# A nanobody against inosine-5'-monophosphate dehydrogenase

## The starting interface

The starting design was a 114-residue nanobody (VHH) modelled against inosine-5'-monophosphate dehydrogenase from Planctomycetia. The target sequence may cover only one domain of the enzyme.

Target: MTHARLEFSIMSVDPSNSIENAATEELTAADVMTPLSRTCSPFSTVTEAVMIFKEEDSDVVPVVDTGKPLGVVIDRDVALAVADNPDLAQQPVTAIMSKDVPSVAADASLDTVVHTMTTANSRIALVIDASSNLVGIVTWTELAKRLPIDAVTAILDAGETAEVHES

Starting design: QVQLQESGGGLVQAGGSLRLSCAASGSISSDDVMGWYRQAPGKQREFVAISNSDRINYAGSVKGRFTISRDNAKNTVYLQMNSLEPEDTAVYYCNVLSDGEEYWGQGTQVTVSA

The two are predicted to dock like this:
């Protein structure tokens, strides 16, 4: 009976059948992103960005021009900018936005998203469609909920915890 | 790729006027955001003015004294600076936001003497 070879192959010797890899590669940036909600334009004031933080209980707001992302306003950056900007509330968000945030395609695998965010040393990734229009945001917090604990541990151990401790 | 060249800086007495120009080479749309920032010695670069085809925004400290304008045929943005004060002394930088990219000029020095 050759049933043992088939059972053995299924149970123990199929190196390509990794449930973790298959699940990770099937999920995309679009599956884990926060879908696009409110954004700022280059002419939005810092006050407008802060109102979005408050009303949506968010810590990041994208800055978008003609559908394309230019950067993000991060609540911590606004708080720090107060020290040097007496006219902060009336300034455009482009004066304080972060431009170092990476982008990923909406159909990118989670492995690609993790690699992109890690390489850019960013806790945020912008999700864009095929026309480069912004469709959502991935945060590390939400991404980590969908990853196996071993993957999360490996990323934290790779040395990115130093920037977390500096905040 | 966009390259920017500022001109028009110099030394002027308080109350005087200068006009800065920034010529852009490369592919620039009339919808792209162009503007001016400045950096005084020992300070961070600060916002002065931005514009596109529809909108203009000014820093509060320059509103009413400075005017941004644009000649799309020449791919050039201007900053008319009137009623200059010593606090306006800085290196003035041209800035363009195009297709998700930011470009800076090399800067032009403006010095306002008391």
């Amino acid at each position: 009976m050759t049933h043992a070879r088939l059972e053995f192959s299924i149970m123990s010797v199929d190196p390509s059948n990794s449930i973790e890899n298959a699940a990770t590669e099937e999920l995309t940036a679009a599956d884990v992103m926060t879908p696009l909600s409110r954004t700022c334009s280059p002419f939005s004031t810092v006050t407008e960005a802060v109102m979005i933080f408050k009303e949506e209980d968010s810590d990041v707001v994208p800055v978008v021009d003609t559908g394309k992302p230019l950067g993000v306003v991060i609540d911590r950056d606004v708080a720090l900018a107060v020290a040097d900007n007496p006219d902060l509330a009336q300034q455009p968000v482009t004066a304080i936005m972060s431009k170092d945030v990476p982008s990923v395609a909406a159909d990118a695998s989670l492995d690609t998203v993790v690699h992109t965010m890690t390489t850019a040393n960013s806790r945020i990734a912008l999700v864009i469609d095929a026309s480069s229009n912004l469709v959502g945001i991935v945060t590390w917090t939400e991404l980590a909920k969908r990853l196996p604990i071993d993957a999360v541990t490996a990323i934290l151990d790779a040395g990115e915890t130093a920037e977390v401790h500096e905040s | 790729q966009v390259q920017l060249q500022e001109s028009g800086g110099g030394l002027v007495q308080a109350g005087g006027s200068l006009r800065l120009s920034c010529a852009a080479s490369g592919s620039i749309s009339s919808d792209d955001v162009m503007g001016w920032y400045r950096q005084a010695p020992g300070k961070q670069r600060e916002f002065v003015a931005i514009s596109n085809s529809d909108r203009i925004n000014y820093a509060g400290s320059v509103k009413g004294r400075f005017t941004i304008s644009r000649d799309n045929a020449k791919n050039t943005v201007y900053l008319q600076m009137n009623s200059l004060e010593p606090e306006d002394t800085a290196v003035y930088y041209c800035n363009v936001l195009s297709d998700g990219e930011e470009y800076w000029g090399q800067g032009t020095q403006v010095t306002v003497s008391a």

Residues are numbered sequentially along each chain, not by an antibody scheme. The nanobody gathered Val33 of CDR1 and Ile50, Asn52, Arg55 and Asn57 of CDR2 around the target's Phe43. Val33 also reached target Pro42, and Ile50 reached target Pro92. In the framework, Phe47 lay against target Pro92 and Ala95, and the backbone of Gly60 hydrogen-bonded to target Asp87. Glu102 of CDR3 formed a salt bridge with target Lys99.

All structures and binding outcomes here were computed, and none was measured. Each candidate was built on the working design, meaning the best one so far, and edits always refer to nanobody residues.

## CDR1 and CDR2 beside the target's Phe43

Val33Ala was assessed, and the candidate was predicted to perform like the working design. Valine had rested on target Pro42 and Phe43, and alanine offers less hydrophobic surface. The candidate had no reliable pose, so the apparent tolerance was uncertain, and Val33 stayed.

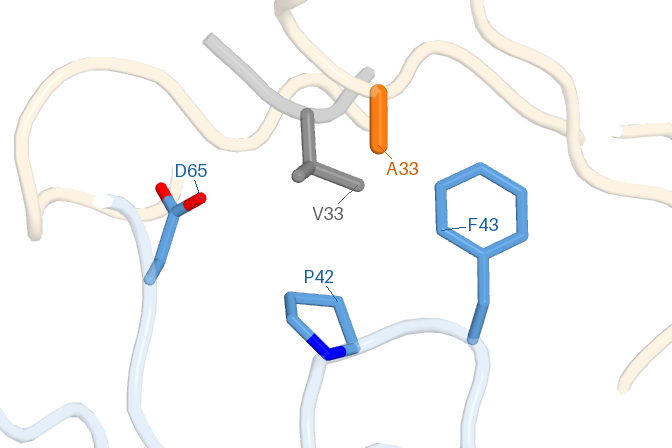
Val33Ala near target Pro42, Phe43 and Asp65, with the old side chain gray, the new one orange and target residues blue. Dashes in these pictures mark polar contacts in a single prediction; the text goes by what most predictions agree on, which may be fewer bonds.

With Arg55Leu, the nanobody ranked below the working design in predicted binding. Arg55 had lain against target Phe43. Arginine can offer an aromatic ring both a long aliphatic stem and a flat, charged tip, and leucine may have been a poor substitute for that combination. No dependable pose was available to check this, and the edit was dropped.

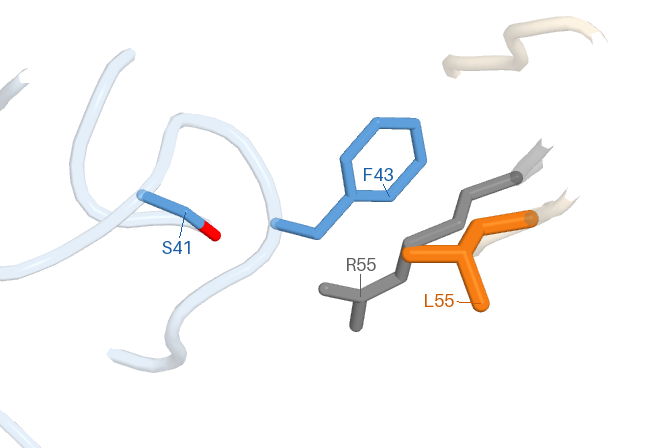
Arg55Leu with target Ser41 and Phe43.

## CDR2 and CDR3 around the target's Pro42 and Leu70

When the nanobody took on Ile50Lys, Asp54Arg and Leu97Val together, its predicted engagement with the target was enhanced. Lys50 kept isoleucine's packing on target Phe43 and Pro92 and added hydrogen bonds to the Pro42 backbone and Thr94. Lysine suits such a site because its carbon chain can lie along rings while its amine reaches polar partners. Position 54 had no steady target contact before or after.

In CDR3, Leu97 had only grazed target Leu70 and Thr94, whereas Val97 packed against Asp65 and Leu70. The nanobody's Gly100 also gained a backbone hydrogen bond to target Asp65. No edit could be credited alone, and all three entered the working design.

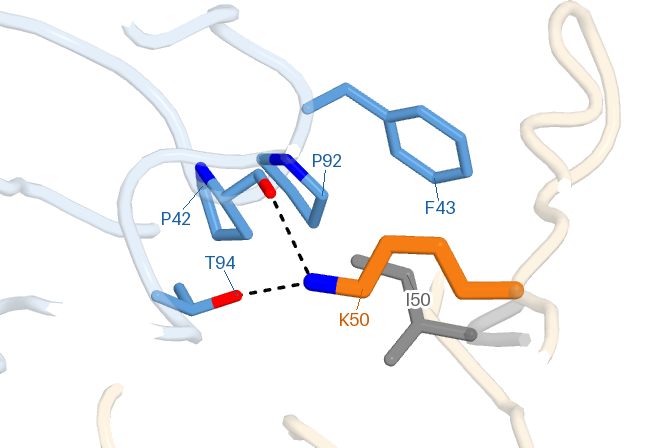
Ile50Lys among target Pro42, Phe43, Pro92 and Thr94.

For Val97Ile, the affinity prediction was an improvement over the working design. Isoleucine retained the contacts with target Asp65 and Leu70 and extended to Pro42. It keeps valine's branching next to the backbone and adds one carbon, which probably filled a little more of this patch. The edit was carried forward.

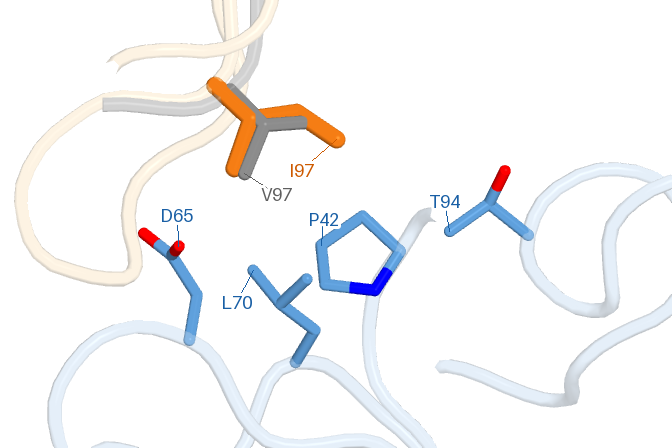
Val97Ile with target Pro42, Asp65, Leu70 and Thr94.

Glu101Asp, placed in the working design, left predicted binding about where it was. Both acidic side chains merely brushed target Leu70, so shortening this CDR3 residue apparently put little at stake. Glu101 was retained.

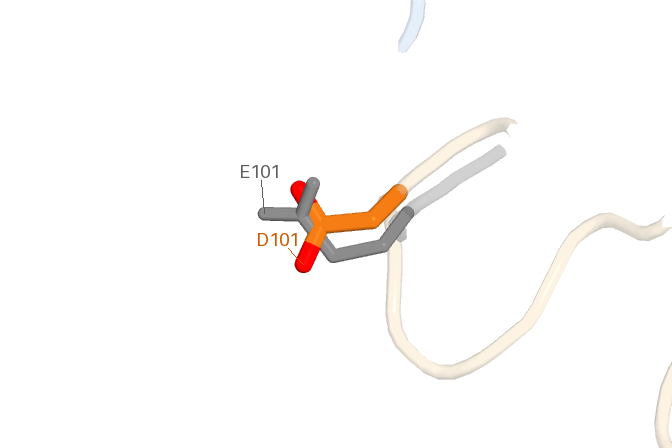
Glu101Asp, with no target residue close enough to be drawn.

## The CDR2 loop and neighbouring CDR3 contacts

As a variant of the working design, Asn52Ser was predicted to be a much weaker binder. Asn52 had packed on target Phe43, and serine lacks the flat amide that may have suited the ring or supported the loop. The candidate could not be placed with confidence, which left the cause open. Asn52 remained.

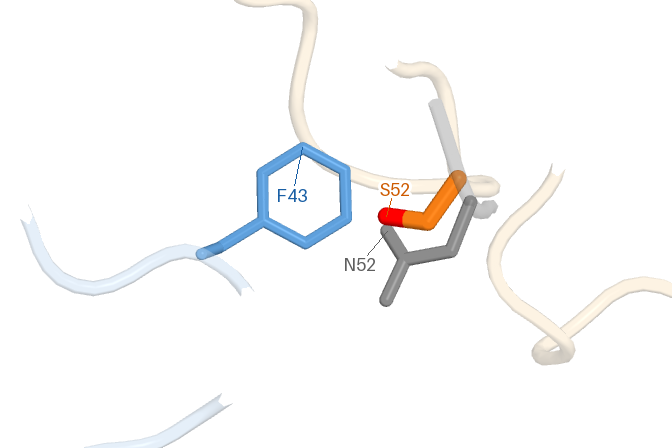
Asn52Ser beside target Phe43.

Arg55His, Ile56Val and Ala59Ser were assessed together, and the candidate was predicted to fall far short of the working design. His55 still packed on target Phe43, position 56 still only skimmed it, and position 59 made no steady contact either way. However, the pose shifted, and the nanobody's Asp99 lost its backbone hydrogen bond to target Asp65. These CDR2 edits thus seemed to disturb CDR3 as well, though the responsible one was not isolated. None was kept.

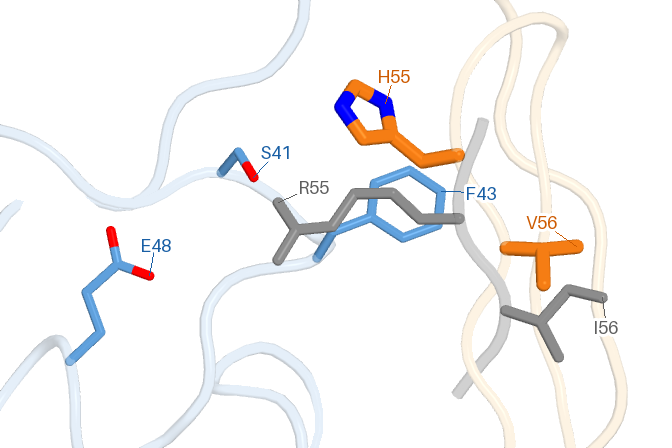
Arg55His and Ile56Val with target Ser41, Phe43 and Glu48.

With Arg55Leu, now on the updated background, the nanobody ranked far below the working design in predicted binding. Arginine's contact with target Phe43 again gave way to an uncertain pose. Two setbacks on different backgrounds suggested that hydrophobicity alone was not enough at this position, and Arg55 stayed.

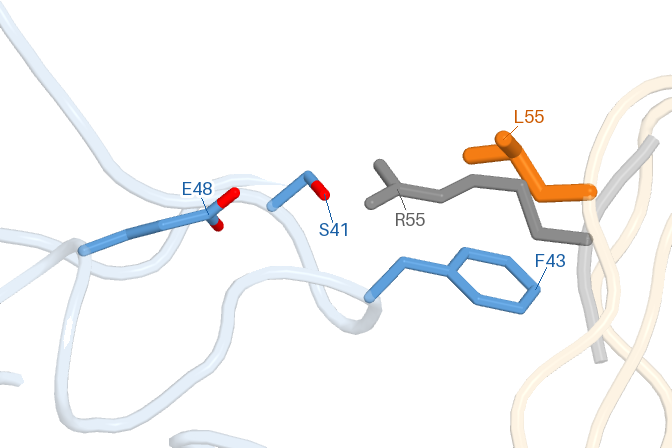
Arg55Leu near target Ser41, Phe43 and Glu48.

When the nanobody took on Asn52Glu, its predicted engagement was impaired. Glutamate still packed on target Phe43, but the nanobody's Val33 lost its own contact with that ring. The longer, charged side chain may have upset the shared fit around it. The edit was discarded.

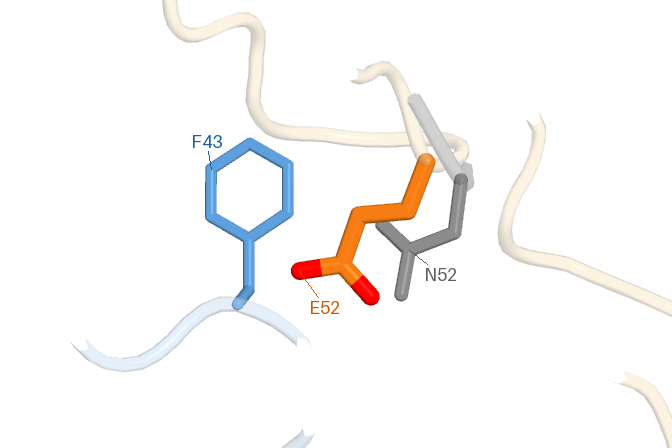
Asn52Glu beside target Phe43.

For Ser53Asp, Ile97Leu and Ser98Lys together, the affinity prediction was a decline from the working design. Position 53 had no steady contact in either form, and Leu97 met the same target residues as isoleucine: Pro42, Asp65 and Leu70. Lys98 gave up serine's faint contact with target Asp65, forming no salt bridge despite its charge, and the nanobody's Asp99 lost its backbone hydrogen bond there. A less favorable CDR3 shape was plausible, but the edits could not be separated, and none was adopted.

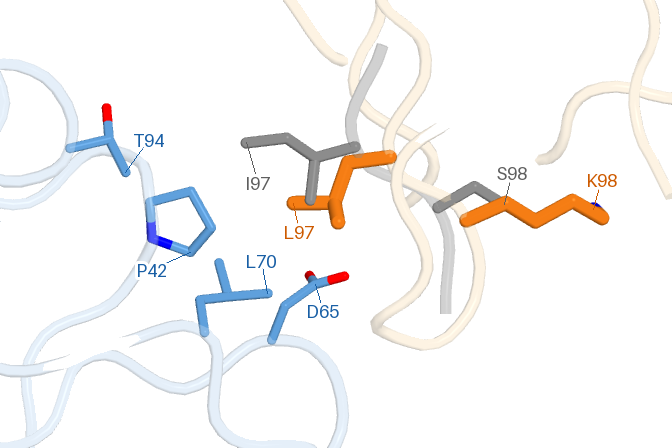
Ile97Leu and Ser98Lys with target Pro42, Asp65, Leu70 and Thr94.

Ser51Thr, Asn52Gly and Ser98Val, placed together in the working design, shifted predicted binding unfavorably. Positions 51 and 98 remained in marginal contact with target Phe43 and Asp65, respectively. The clearest change was at 52, where glycine, having no side chain, reduced the packing on Phe43 to a light touch. That agreed with the earlier edits there without proving it was the cause. The set was dropped.

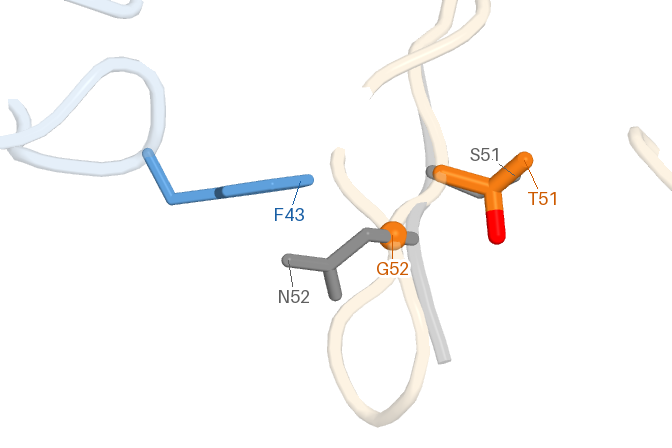
Asn52Gly and Ser51Thr beside target Phe43.

As a variant of the working design, Ser51Asp was expected to bind much more weakly. Ser51 had hardly met target Phe43, and the candidate gave no trustworthy pose, so the contacts did not explain the loss. A charge here may have disturbed the shape of CDR2. Ser51 was kept.

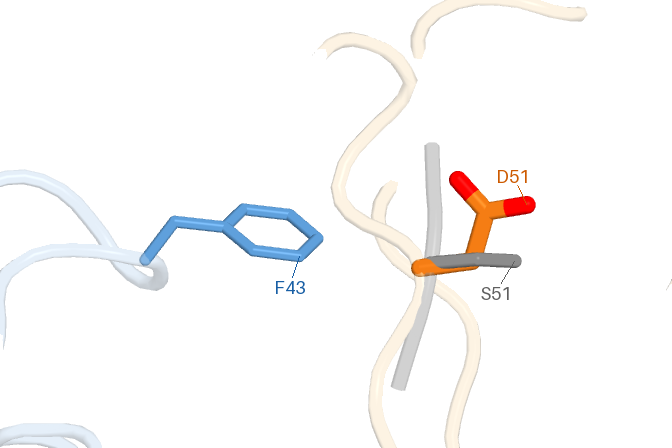
Ser51Asp near target Phe43, with the variant laid onto the earlier design's pose.

## CDR2 between the target's Phe43 and Pro92

Asn52Val, Asn57Trp and Ala59Arg were assessed together, and the candidate was predicted to underperform the working design by a wide margin. Beforehand, Asn52 had packed on target Phe43, Asn57 had lightly touched Phe43, Gln90 and Pro92, and Ala59 had made no steady contact. The new pose was unresolved. Added bulk may have mattered, but losing Asn52 was an equally possible cause, so this said little about tryptophan itself. All three edits were set aside.

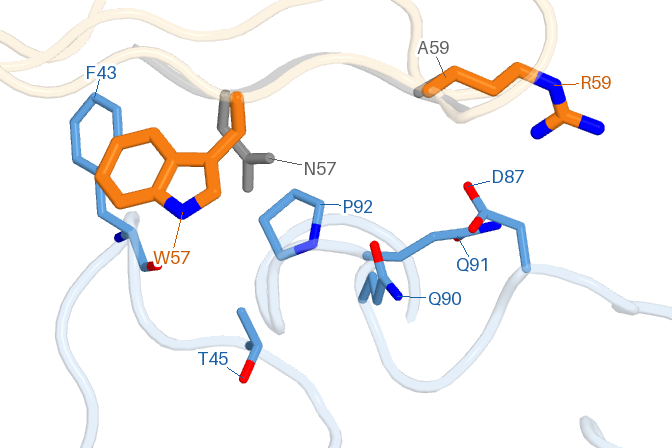
Asn57Trp and Ala59Arg, laid onto the earlier design's pose, with target Phe43, Thr45, Asp87, Gln90, Gln91 and Pro92.

With Ile56Thr, the nanobody ranked alongside the working design in predicted binding. Both residues only skimmed target Phe43, which may be why exchanging a hydrophobic side chain for a smaller polar one mattered little. Ile56 stayed.

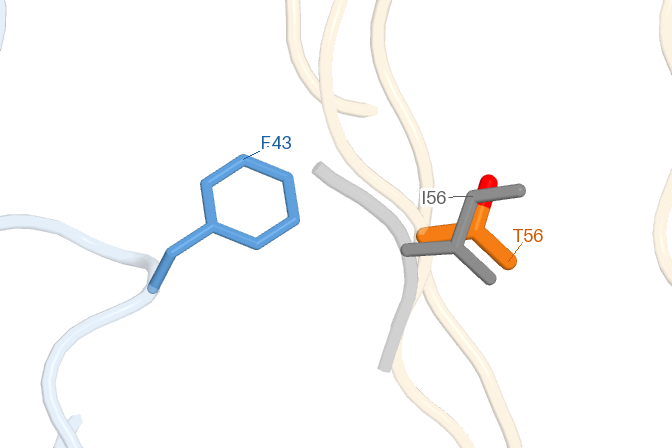
Ile56Thr near target Phe43.

When the nanobody took on Asn57Met, its predicted engagement was greatly enhanced. Asparagine's glancing contacts with target Phe43, Gln90 and Pro92 were replaced by real packing on Phe43 and Pro92. Methionine is flexible, unbranched and nonpolar, and it probably settled against the two rings better than a short polar amide could. This candidate became the working design.

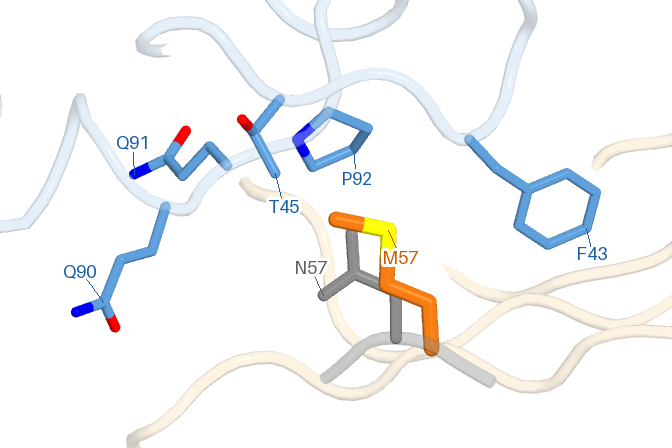
Asn57Met among target Phe43, Thr45, Gln90, Gln91 and Pro92.

For Arg55Pro, the affinity prediction was a steep decline from the working design. Arginine's packing on target Phe43 could not be traced to any reliable new pose. Like leucine, proline lacks arginine's reach and charge, and it also constrains the backbone, which may have distorted the loop. The edit was not kept.

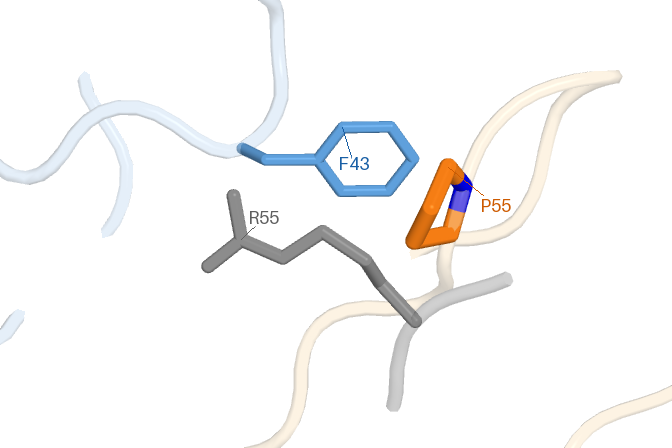
Arg55Pro beside target Phe43.

## The whole interface

The best design overall carried Ile50Lys, Asp54Arg, Asn57Met and Leu97Ile, the last reached by way of valine. It was predicted to bind far better than the start, with a confidently modelled interface.

Final design: QVQLQESGGGLVQAGGSLRLSCAASGSISSDDVMGWYRQAPGKQREFVAKSNSRRIMYAGSVKGRFTISRDNAKNTVYLQMNSLEPEDTAVYYCNVISDGEEYWGQGTQVTVSA

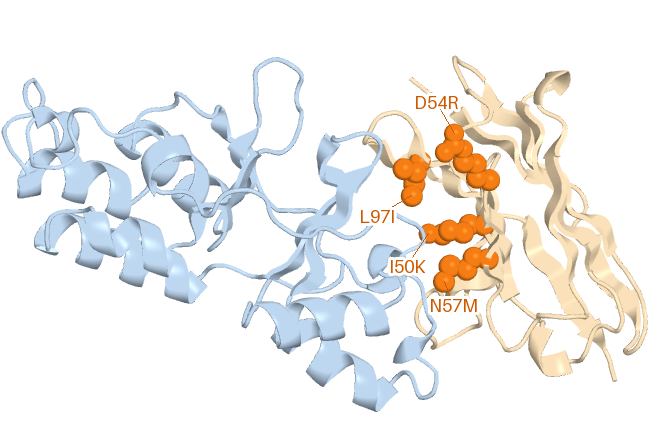
The final complex, with the target pale blue, the nanobody pale orange and side chains that differ from the start as orange spheres.

The predictions favored close packing around the target's loop residues Pro42, Phe43 and Pro92. On the nanobody, that meant flexible, nonpolar methionine at 57, asparagine at 52 and arginine at 55, with Val33 alongside. Lys50 combined packing with hydrogen bonds to target Pro42 and Thr94, although its benefit was never isolated. In the framework, Phe47 rested on target Pro92, while Tyr37 hydrogen-bonded to Thr94 and packed on Ala95.

In CDR3, the predictions favored a branched hydrophobic residue at 97, with isoleucine ahead of valine, spanning target Pro42, Asp65 and Leu70. The backbones of the nanobody's Asp99 and Gly100 hydrogen-bonded to target Asp65, and its acidic Asp99 and Glu102 paired with target Lys68 and Lys99, respectively.

The predictions disfavored every candidate that replaced Asn52 or Arg55, aspartate at 51, and the combinations that cost Asp99 its backbone hydrogen bond. Nanobody positions 56 and 101 tolerated the single substitutions tried, but neither offered a predicted gain.